# Side chains at a shared strand: a minibinder for a plant B3 domain

The target was a TF-B3 domain-containing protein from Solanaceae, possibly just one domain of it: MAVRKTHSLFVTIPMTFARWTGIINMKKITLINGEGKKWKVNIEHIGPRVLIKGGWAAFRTQNKIAANGETCRFKLIQGYGRGRGRPCYVLQVEKIPKP

The starting design was a 73-residue minibinder: MSSLNQFYMKPGSNPVFFIFLSKDGKRYFIGFFKLDDFNKLEAYEDENGKIKFFNTYDEAEKMVIKIIAEIEQ

Predicted complex (target, then binder):
Amino acid sequence: MAVRKTHSLFVTIPMTFARWTGIINMKKITLINGEGKKWKVNIEHIGPRVLIKGGWAAFRTQNKIAANGETCRFKLIQGYGRGRGRPCYVLQVEKIPKP
Amino acid sequence: MSSLNQFYMKPGSNPVFFIFLSKDGKRYFIGFFKLDDFNKLEAYEDENGKIKFFNTYDEAEKMVIKIIAEIEQ
Repeated sequence: MAVRKTHSLFVTIPMTFARWTGIINMKKITLINGEGKKWKVNIEHIGPRVLIKGGWAAFRTQNKIAANGETCRFKLIQGYGRGRGRPCYVLQVEKIPKP
Repeated sequence: MSSLNQFYMKPGSNPVFFIFLSKDGKRYFIGFFKLDDFNKLEAYEDENGKIKFFNTYDEAEKMVIKIIAEIEQ
């Protein structure tokens, strides 16, 4: 199976979400799956886009998210590193396997 | 003003979807936009061009999943 370049190695975060949550200001965040298992991932800026890049491939493959894309829910579980004394961000990512 | 704490998408695809609570706090509606056009948030509408409201979050979520499936090949 050919791996889609954009999809397999990184995922672009919607800018409105990144700005609203403050993820746009982070260099690293934690992804968790539905079981609470954690992966550290890097946030990278490429032009006007904010990406999860370092660590995405590992998260995707270990959670069996197909390289050609499956509907996923991205949910902020823990934010507010600034002004609240909580320096880390936790984003839950789950496939939505609705038949 | 509502739940911008989560979004739905097929990674690598447009658009991206959010589920919002209505002003009265009793119903939900679906907003969406393209990843590279973040200034044009749109609402999912019925056949009459009016915002489609859902009585529960689960109903709105099911519709989002259906919409994403119909857009992608």

The site centred on the target strand running from Gly69 to Leu76. Binder Asn5, Phe7 and Met9 formed backbone hydrogen bonds with target Leu76, Phe74 and Cys72, respectively. Beside this pairing lay a largely nonpolar patch comprising target Pro14, Phe17 and Trp20, while binder Pro11 reached target Val11 and Trp56. The binder's helix supplied a salt bridge from Glu61 to target Arg73.

All structures and effects on binding here came from prediction, and none was measured. Each variant was built from and compared with the best design so far, called the template, and replaced it only after a predicted gain.

## 1. S13Y

The swap S13Y gave a predicted gain. Serine in this binder loop had made no lasting contact, whereas tyrosine lay against target Asn68 and Gly69 and hydrogen-bonded to the Asn68 backbone. Its longer reach and broad ring probably let it use a surface that serine missed. This variant became the template.

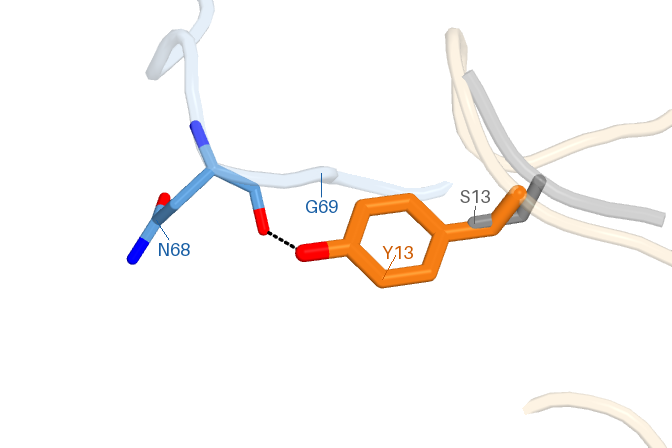
S13Y is shown beside target Asn68 and Gly69, with the old side chain gray, the new one orange and target residues blue, as in all close-ups. Here and below, any dashes link polar atoms that lie close in one sampled model; the text follows the consensus of the predictions, so the two can differ.

## 2. L4F, N5E, P11M

With L4F, N5E and P11M, predicted affinity fell sharply. In the template, binder Leu4 touched target Trp20, binder Asn5 paired with target Leu76, and binder Pro11 rested on target Trp56, Cys72 and Phe74. Both ends of the binder's pairing strand had changed, but the variant could not be placed reliably, so no particular contact could be blamed.

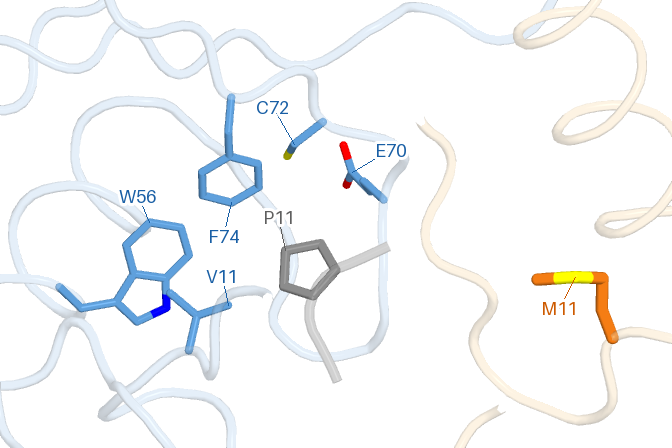
P11M is overlaid on the template's pose near target Val11, Trp56, Cys72 and Phe74.

## 3. L4P, F7S, L35A

Combining L4P, F7S and L35A produced a large predicted loss and left the binding mode uncertain. Binder Phe7 had nestled among target Ile13, Pro14, Phe17 and Phe74, and binder Leu35 had covered target Thr12 to Pro14. Every swap removed nonpolar bulk, and proline also restricts the backbone, so several causes were plausible.

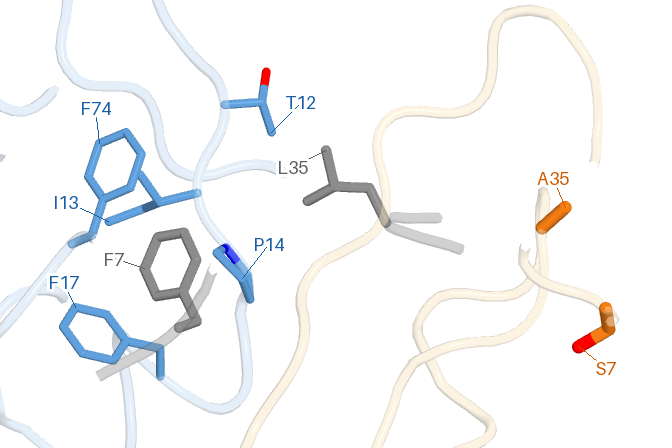
F7S and L35A are overlaid on the template's pose by target Thr12, Ile13, Pro14, Phe17 and Phe74.

## 4. F7R

For F7R alone, the predicted effect was strongly negative, and no dependable complex emerged. The binder's phenyl ring had occupied the hydrophobic cluster around target Phe17 and Phe74. Arginine probably suited it poorly because burying a charge costs hydration that nonpolar neighbours cannot replace.

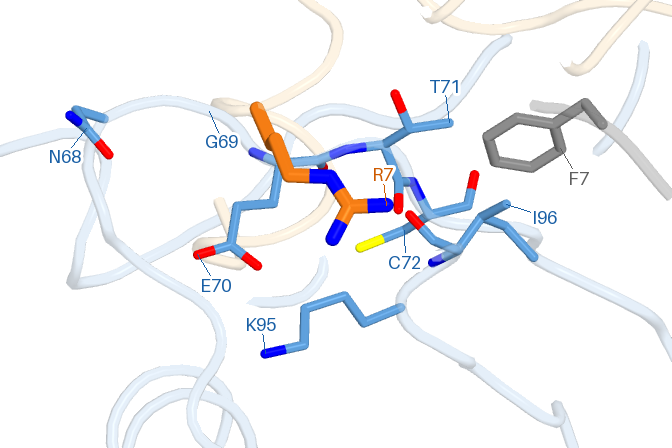
F7R is overlaid on the template's pose, with target Asn68 to Cys72, Lys95 and Ile96 drawn.

## 5. N5S, L35N, I68K

The swaps N5S, L35N and I68K brought a large predicted loss. Binder Asn5 had bonded to target Leu76 through its backbone, which serine could in principle also do. The other swaps put polar groups where binder Leu35 had met target Thr12 to Pro14 and binder Ile68 had met target Thr71. Without a trustworthy pose, the cause stayed open.

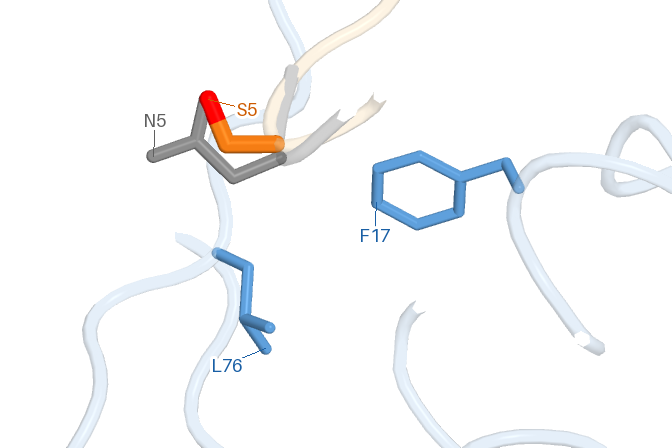
N5S is shown with target Phe17 and Leu76.

## 6. L4F, F18G, I68L

After L4F, F18G and I68L, predicted affinity rose. Binder Phe4 extended leucine's contact with target Trp20 to Thr16 and Phe17. Binder Gly18 gave up the old ring's contacts with target Pro14 and Phe17, while binder Leu68 stayed on target Thr71.

One ring may have taken over from another at target Phe17, although no swap was isolated. Binder Tyr13 lost its hydrogen bond, yet the variant became the template with all three swaps.

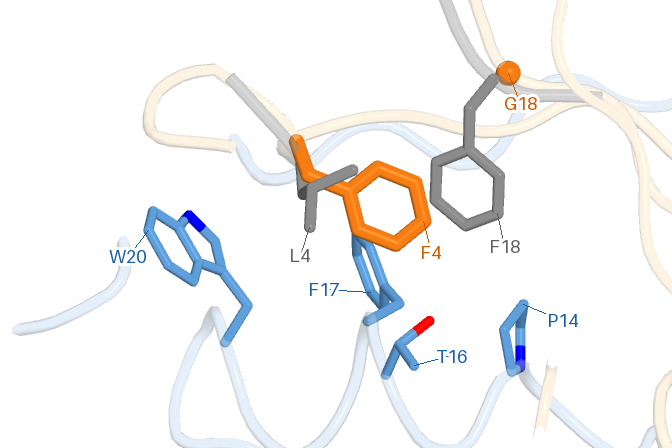
L4F and F18G are shown with target Pro14, Thr16, Phe17 and Trp20.

## 7. Q6F, F7K, L68F

For Q6F, F7K and L68F, the predicted effect was strongly negative, with no credible placement of the binder. Rings had replaced binder Gln6, beside target Lys75, and binder Leu68, beside target Thr71. The likeliest culprit was binder Lys7, which, like arginine earlier, offered a charge to the target's hydrophobic cluster.

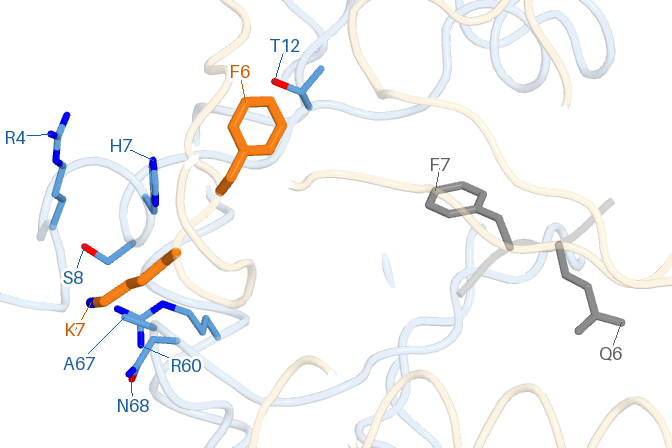
F7K and Q6F are overlaid on the template's pose, with target Arg4, His7, Thr12, Arg60 and Asn68 among the residues drawn.

## 8. Q6V, P11M, K34E

Together, Q6V, P11M and K34E gave a predicted loss. Binder Val6 kept the contact with target Lys75 and added Arg73. Binder Met11 reached further than proline and formed backbone hydrogen bonds with target Gly69 and Glu70; unlike proline, methionine has a backbone NH to donate.

However, binder Lys10 left target Glu70 and binder Tyr13 left target Asn68. Binder position 34 had no stable contact either way. The contacts did not clearly explain the net result.

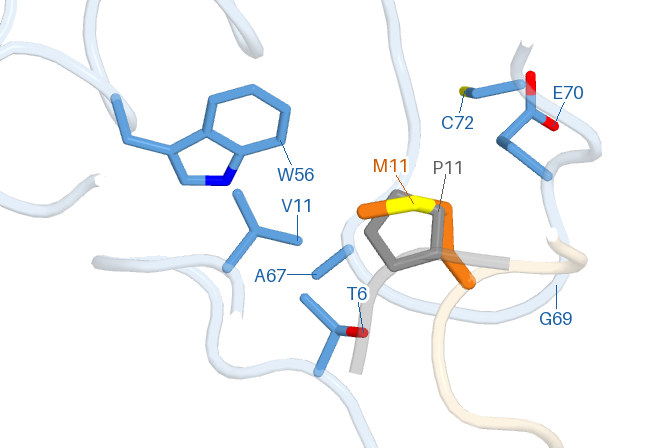
P11M is shown among target Val11, Trp56, Gly69, Glu70 and Cys72.

## 9. P11M

With P11M alone, predicted affinity fell steeply and the pose became unreliable. Binder Pro11 had fitted against target Val11, Trp56 and Cys72. Its ring may have steadied the end of the strand, so that a flexible replacement depended on suitable changes elsewhere.

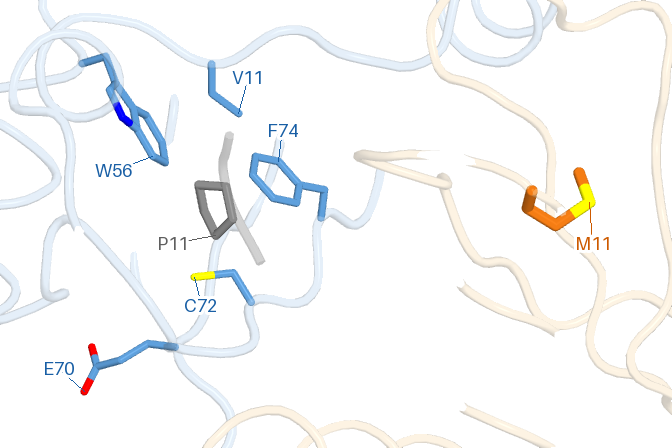
P11M is overlaid on the template's pose beside target Val11, Trp56, Glu70, Cys72 and Phe74.

## 10. K10V, D36S, A69N

A variant carrying K10V, D36S and A69N showed a large predicted loss. Binder Val10 retained target Gly69 and Glu70 and added Thr71, but lacked lysine's positive charge near the glutamate. Binder Ser36 gave up aspartate's salt bridge to target Arg49. Binder Asn69 still touched target Pro99, though binder Ile65 no longer did. Poorer charge matching may have outweighed the added contacts.

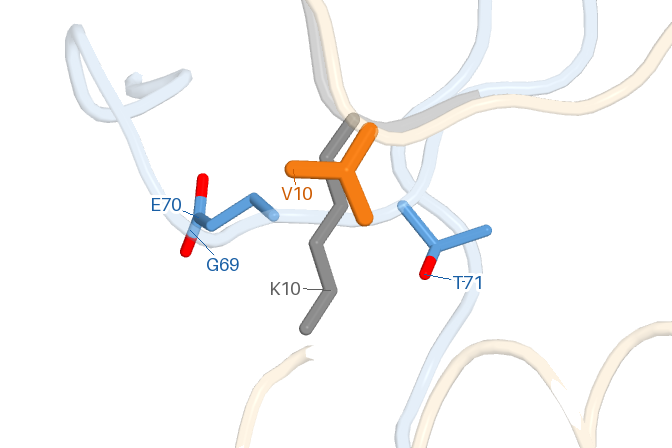
K10V is shown against target Gly69, Glu70 and Thr71.

## 11. F33I, L35F, N39F

The predicted effect of F33I, L35F and N39F was negative. Binder Ile33 stayed on target Pro14. Binder Phe35 preserved leucine's contacts and added a backbone hydrogen bond to target Met15, and binder Phe39 newly reached target Thr16. These additions did not account for the loss: a fuller interface was not necessarily a better one.

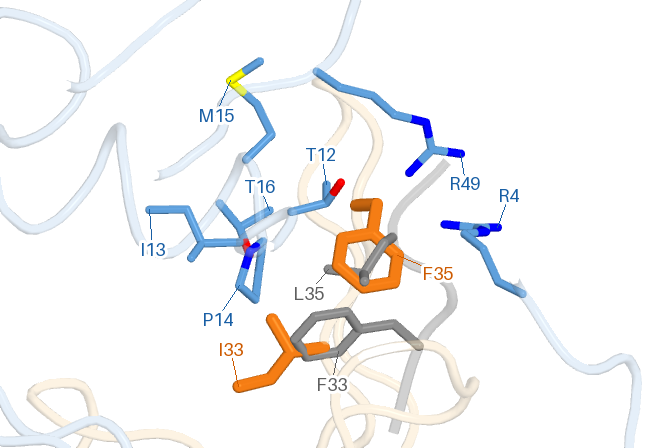
L35F and F33I are shown along target Thr12 to Thr16.

## 12. Q6L, F7I, P11M

With Q6L, F7I and P11M came a large predicted loss. Binder Leu6 spanned target Arg73 and Lys75, and binder Met11 again bonded to target Gly69 and Glu70. Binder Ile7 kept its backbone pairing but lost target Ile13. A branched side chain may have filled the cluster less well than a flat ring, although P11M had been enough for a large predicted loss on its own.

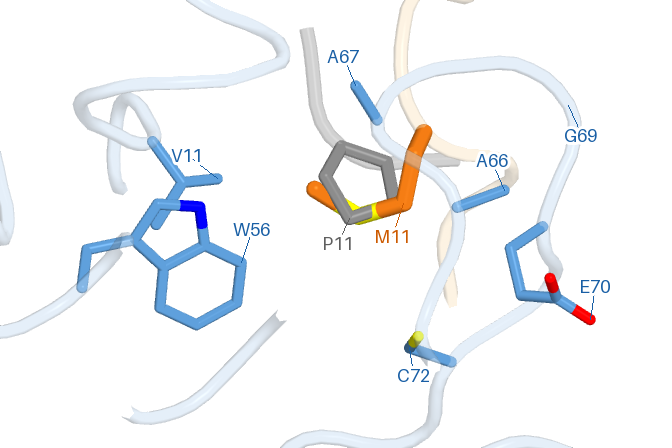
P11M is shown with target Val11, Trp56, Gly69, Glu70 and Cys72.

## 13. Q6E, F7W, Q73R

When Q6E, F7W and Q73R were combined, predicted affinity fell. Binder Glu6 gained a salt bridge to target Arg73, and binder Trp7 kept phenylalanine's partners while reaching target Leu91. Binder Arg73 lost glutamine's contact with target Gly69, and binder Leu35 slipped off target Ile13. The cluster accommodated the larger ring, perhaps at some cost to neighbouring packing.

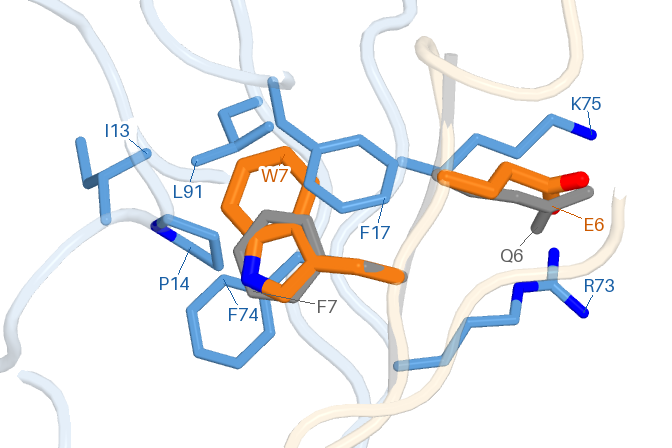
F7W and Q6E are shown with target Pro14, Phe17, Arg73, Phe74, Lys75 and Leu91.

## 14. Y13H, V16Y, Q73V

The swaps Y13H, V16Y and Q73V led to a predicted loss. Binder His13 traded tyrosine's packing on target Asn68 for a hydrogen bond, and binder Val73 touched target Asn68 instead of Gly69. Binder Tyr16 stayed on target Pro14 and bonded to the Thr12 backbone. Its bulk may have crowded its neighbours, since binder Phe33 lost target Pro14 and binder Leu35 lost target Ile13.

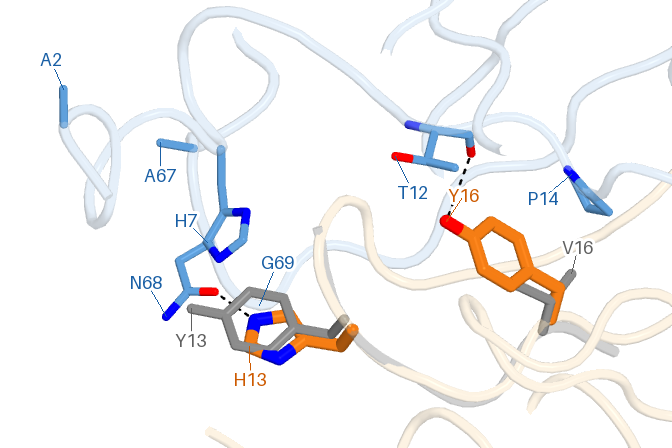
Y13H and V16Y are shown near target Thr12, Pro14, Asn68 and Gly69.

## 15. N5F, P11M, Y13S

For N5F, P11M and Y13S, the predicted effect was strongly negative. Binder Phe5 added packing to its backbone bond with target Leu76, and binder Met11 paired with target Gly69 and Glu70. Binder Ser13, however, no longer reached target Asn68. Undoing the earlier tyrosine swap probably contributed, as may the removal of proline.

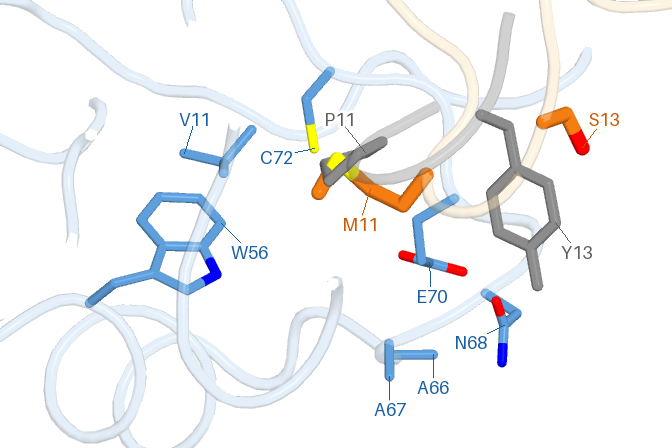
P11M and Y13S are shown with target Val11, Trp56, Asn68, Glu70 and Cys72.

## 16. Q6V, P11M, L35D

Combining Q6V, P11M and L35D produced a predicted gain. Binder Val6, a good strand former, lay across target Arg73 and Lys75. Binder Met11 packed against target Trp56, Cys72 and Phe74 and hydrogen-bonded to the backbone of target Gly69 and Glu70. Binder Asp35 abandoned leucine's contacts, while binder Asp37 now met target Pro48 and Arg49.

Variant 8 had shared the first two swaps but carried K34E instead of L35D. The difference therefore lay in that binder loop, which here seemed to have rearranged favorably. This variant became the template.

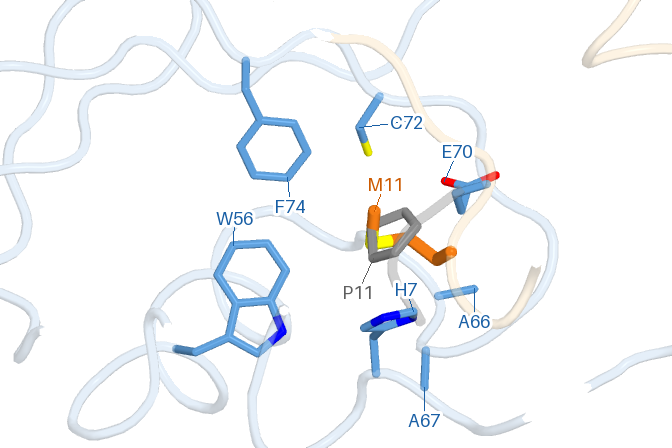
P11M is shown among target His7, Trp56, Glu70, Cys72 and Phe74.

## 17. K66I

K66I left predicted affinity essentially unchanged. Lysine at this position in the binder's helix had no persistent partner, and isoleucine only grazed target Pro99, probably burying too little surface to matter. Elsewhere, the salt bridge from binder Asp37 to target Arg49 disappeared. The template was kept.

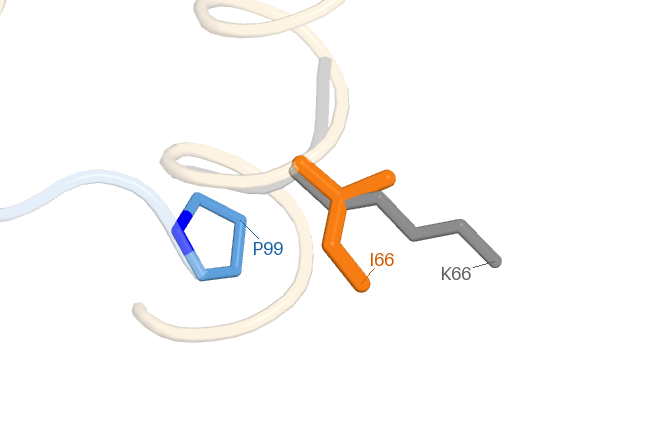
K66I is shown near target Pro99.

## 18. N5E, D36E, F38Y

The predicted effect of N5E, D36E and F38Y was neutral. Binder Glu5 preserved the backbone bond to target Leu76 and added some packing. Binder Glu36, like aspartate, merely brushed target Arg49. Binder Tyr38 reproduced phenylalanine's packing on target Thr12 and Pro14 and its backbone bond to target Met15, so the extra hydroxyl apparently added little.

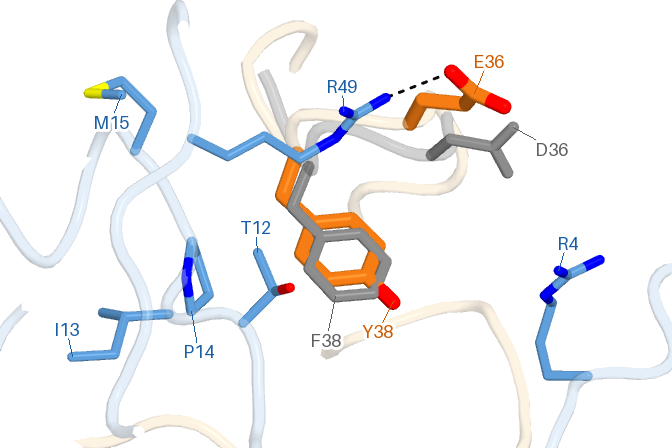
F38Y and D36E are shown with target Thr12 to Met15 and Arg49.

## 19. N5E, F38Y, Y57F

With N5E, F38Y and Y57F, predicted affinity held about level. Binder Glu5 and Tyr38 behaved as in the previous variant, and binder position 57 made no steady contact with either ring. Little had changed at the interface, and the template remained.

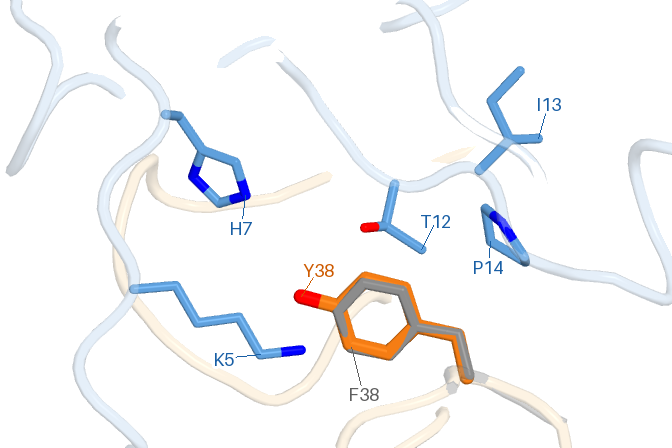
F38Y is shown with target Lys5, His7, Thr12, Ile13 and Pro14.

## The best design

Variant 16 was best overall, with a confidently modelled interface and a large predicted gain over the start. It carried L4F, Q6V, P11M, S13Y, F18G, L35D and I68L.

Its sequence was: MSSFNVFYMKMGYNPVFGIFLSKDGKRYFIGFFKDDDFNKLEAYEDENGKIKFFNTYDEAEKMVIKILAEIEQ

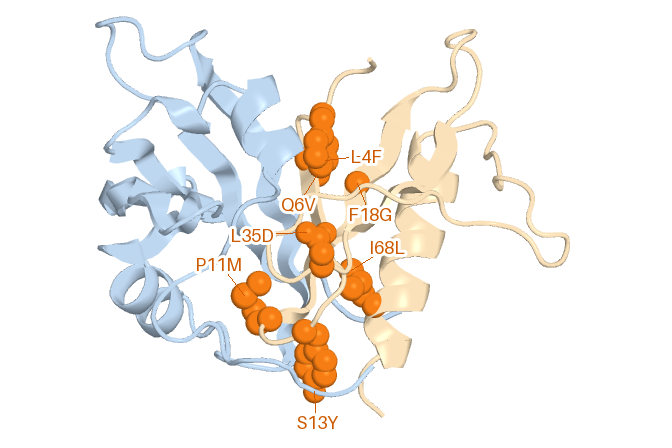
The whole final complex is shown with the target pale blue, the binder pale orange and side chains that differ from the start as orange spheres.

## What the target wants

The predictions favored a binder strand paired with target Gly69 to Leu76 through the backbones of binder positions 5, 7, 9 and 11. At binder position 7 they favored phenylalanine, set among target Pro14, Phe17 and Phe74, and at position 13 a tyrosine reaching target Asn68. Binder Phe4 against target Phe17 and Trp20 also belonged to the best design, though its contribution was never isolated.

Binder Met11 was favored only alongside Val6 and Asp35; without that combination, proline was the safer choice. The best design also had nonpolar binder residues at 16, 33 and 38 around target Pro14, and acidic ones at 37 and 61 facing target Arg49 and Arg73. Binder positions 5, 38, 57 and 66 tolerated some change.

The predictions argued most clearly against a positive charge at binder position 7 and against replacing Pro11 with methionine on its own. More tentatively, they disfavored extra bulk around target Pro14 and the joint removal of binder charges near target Glu70 and Arg49.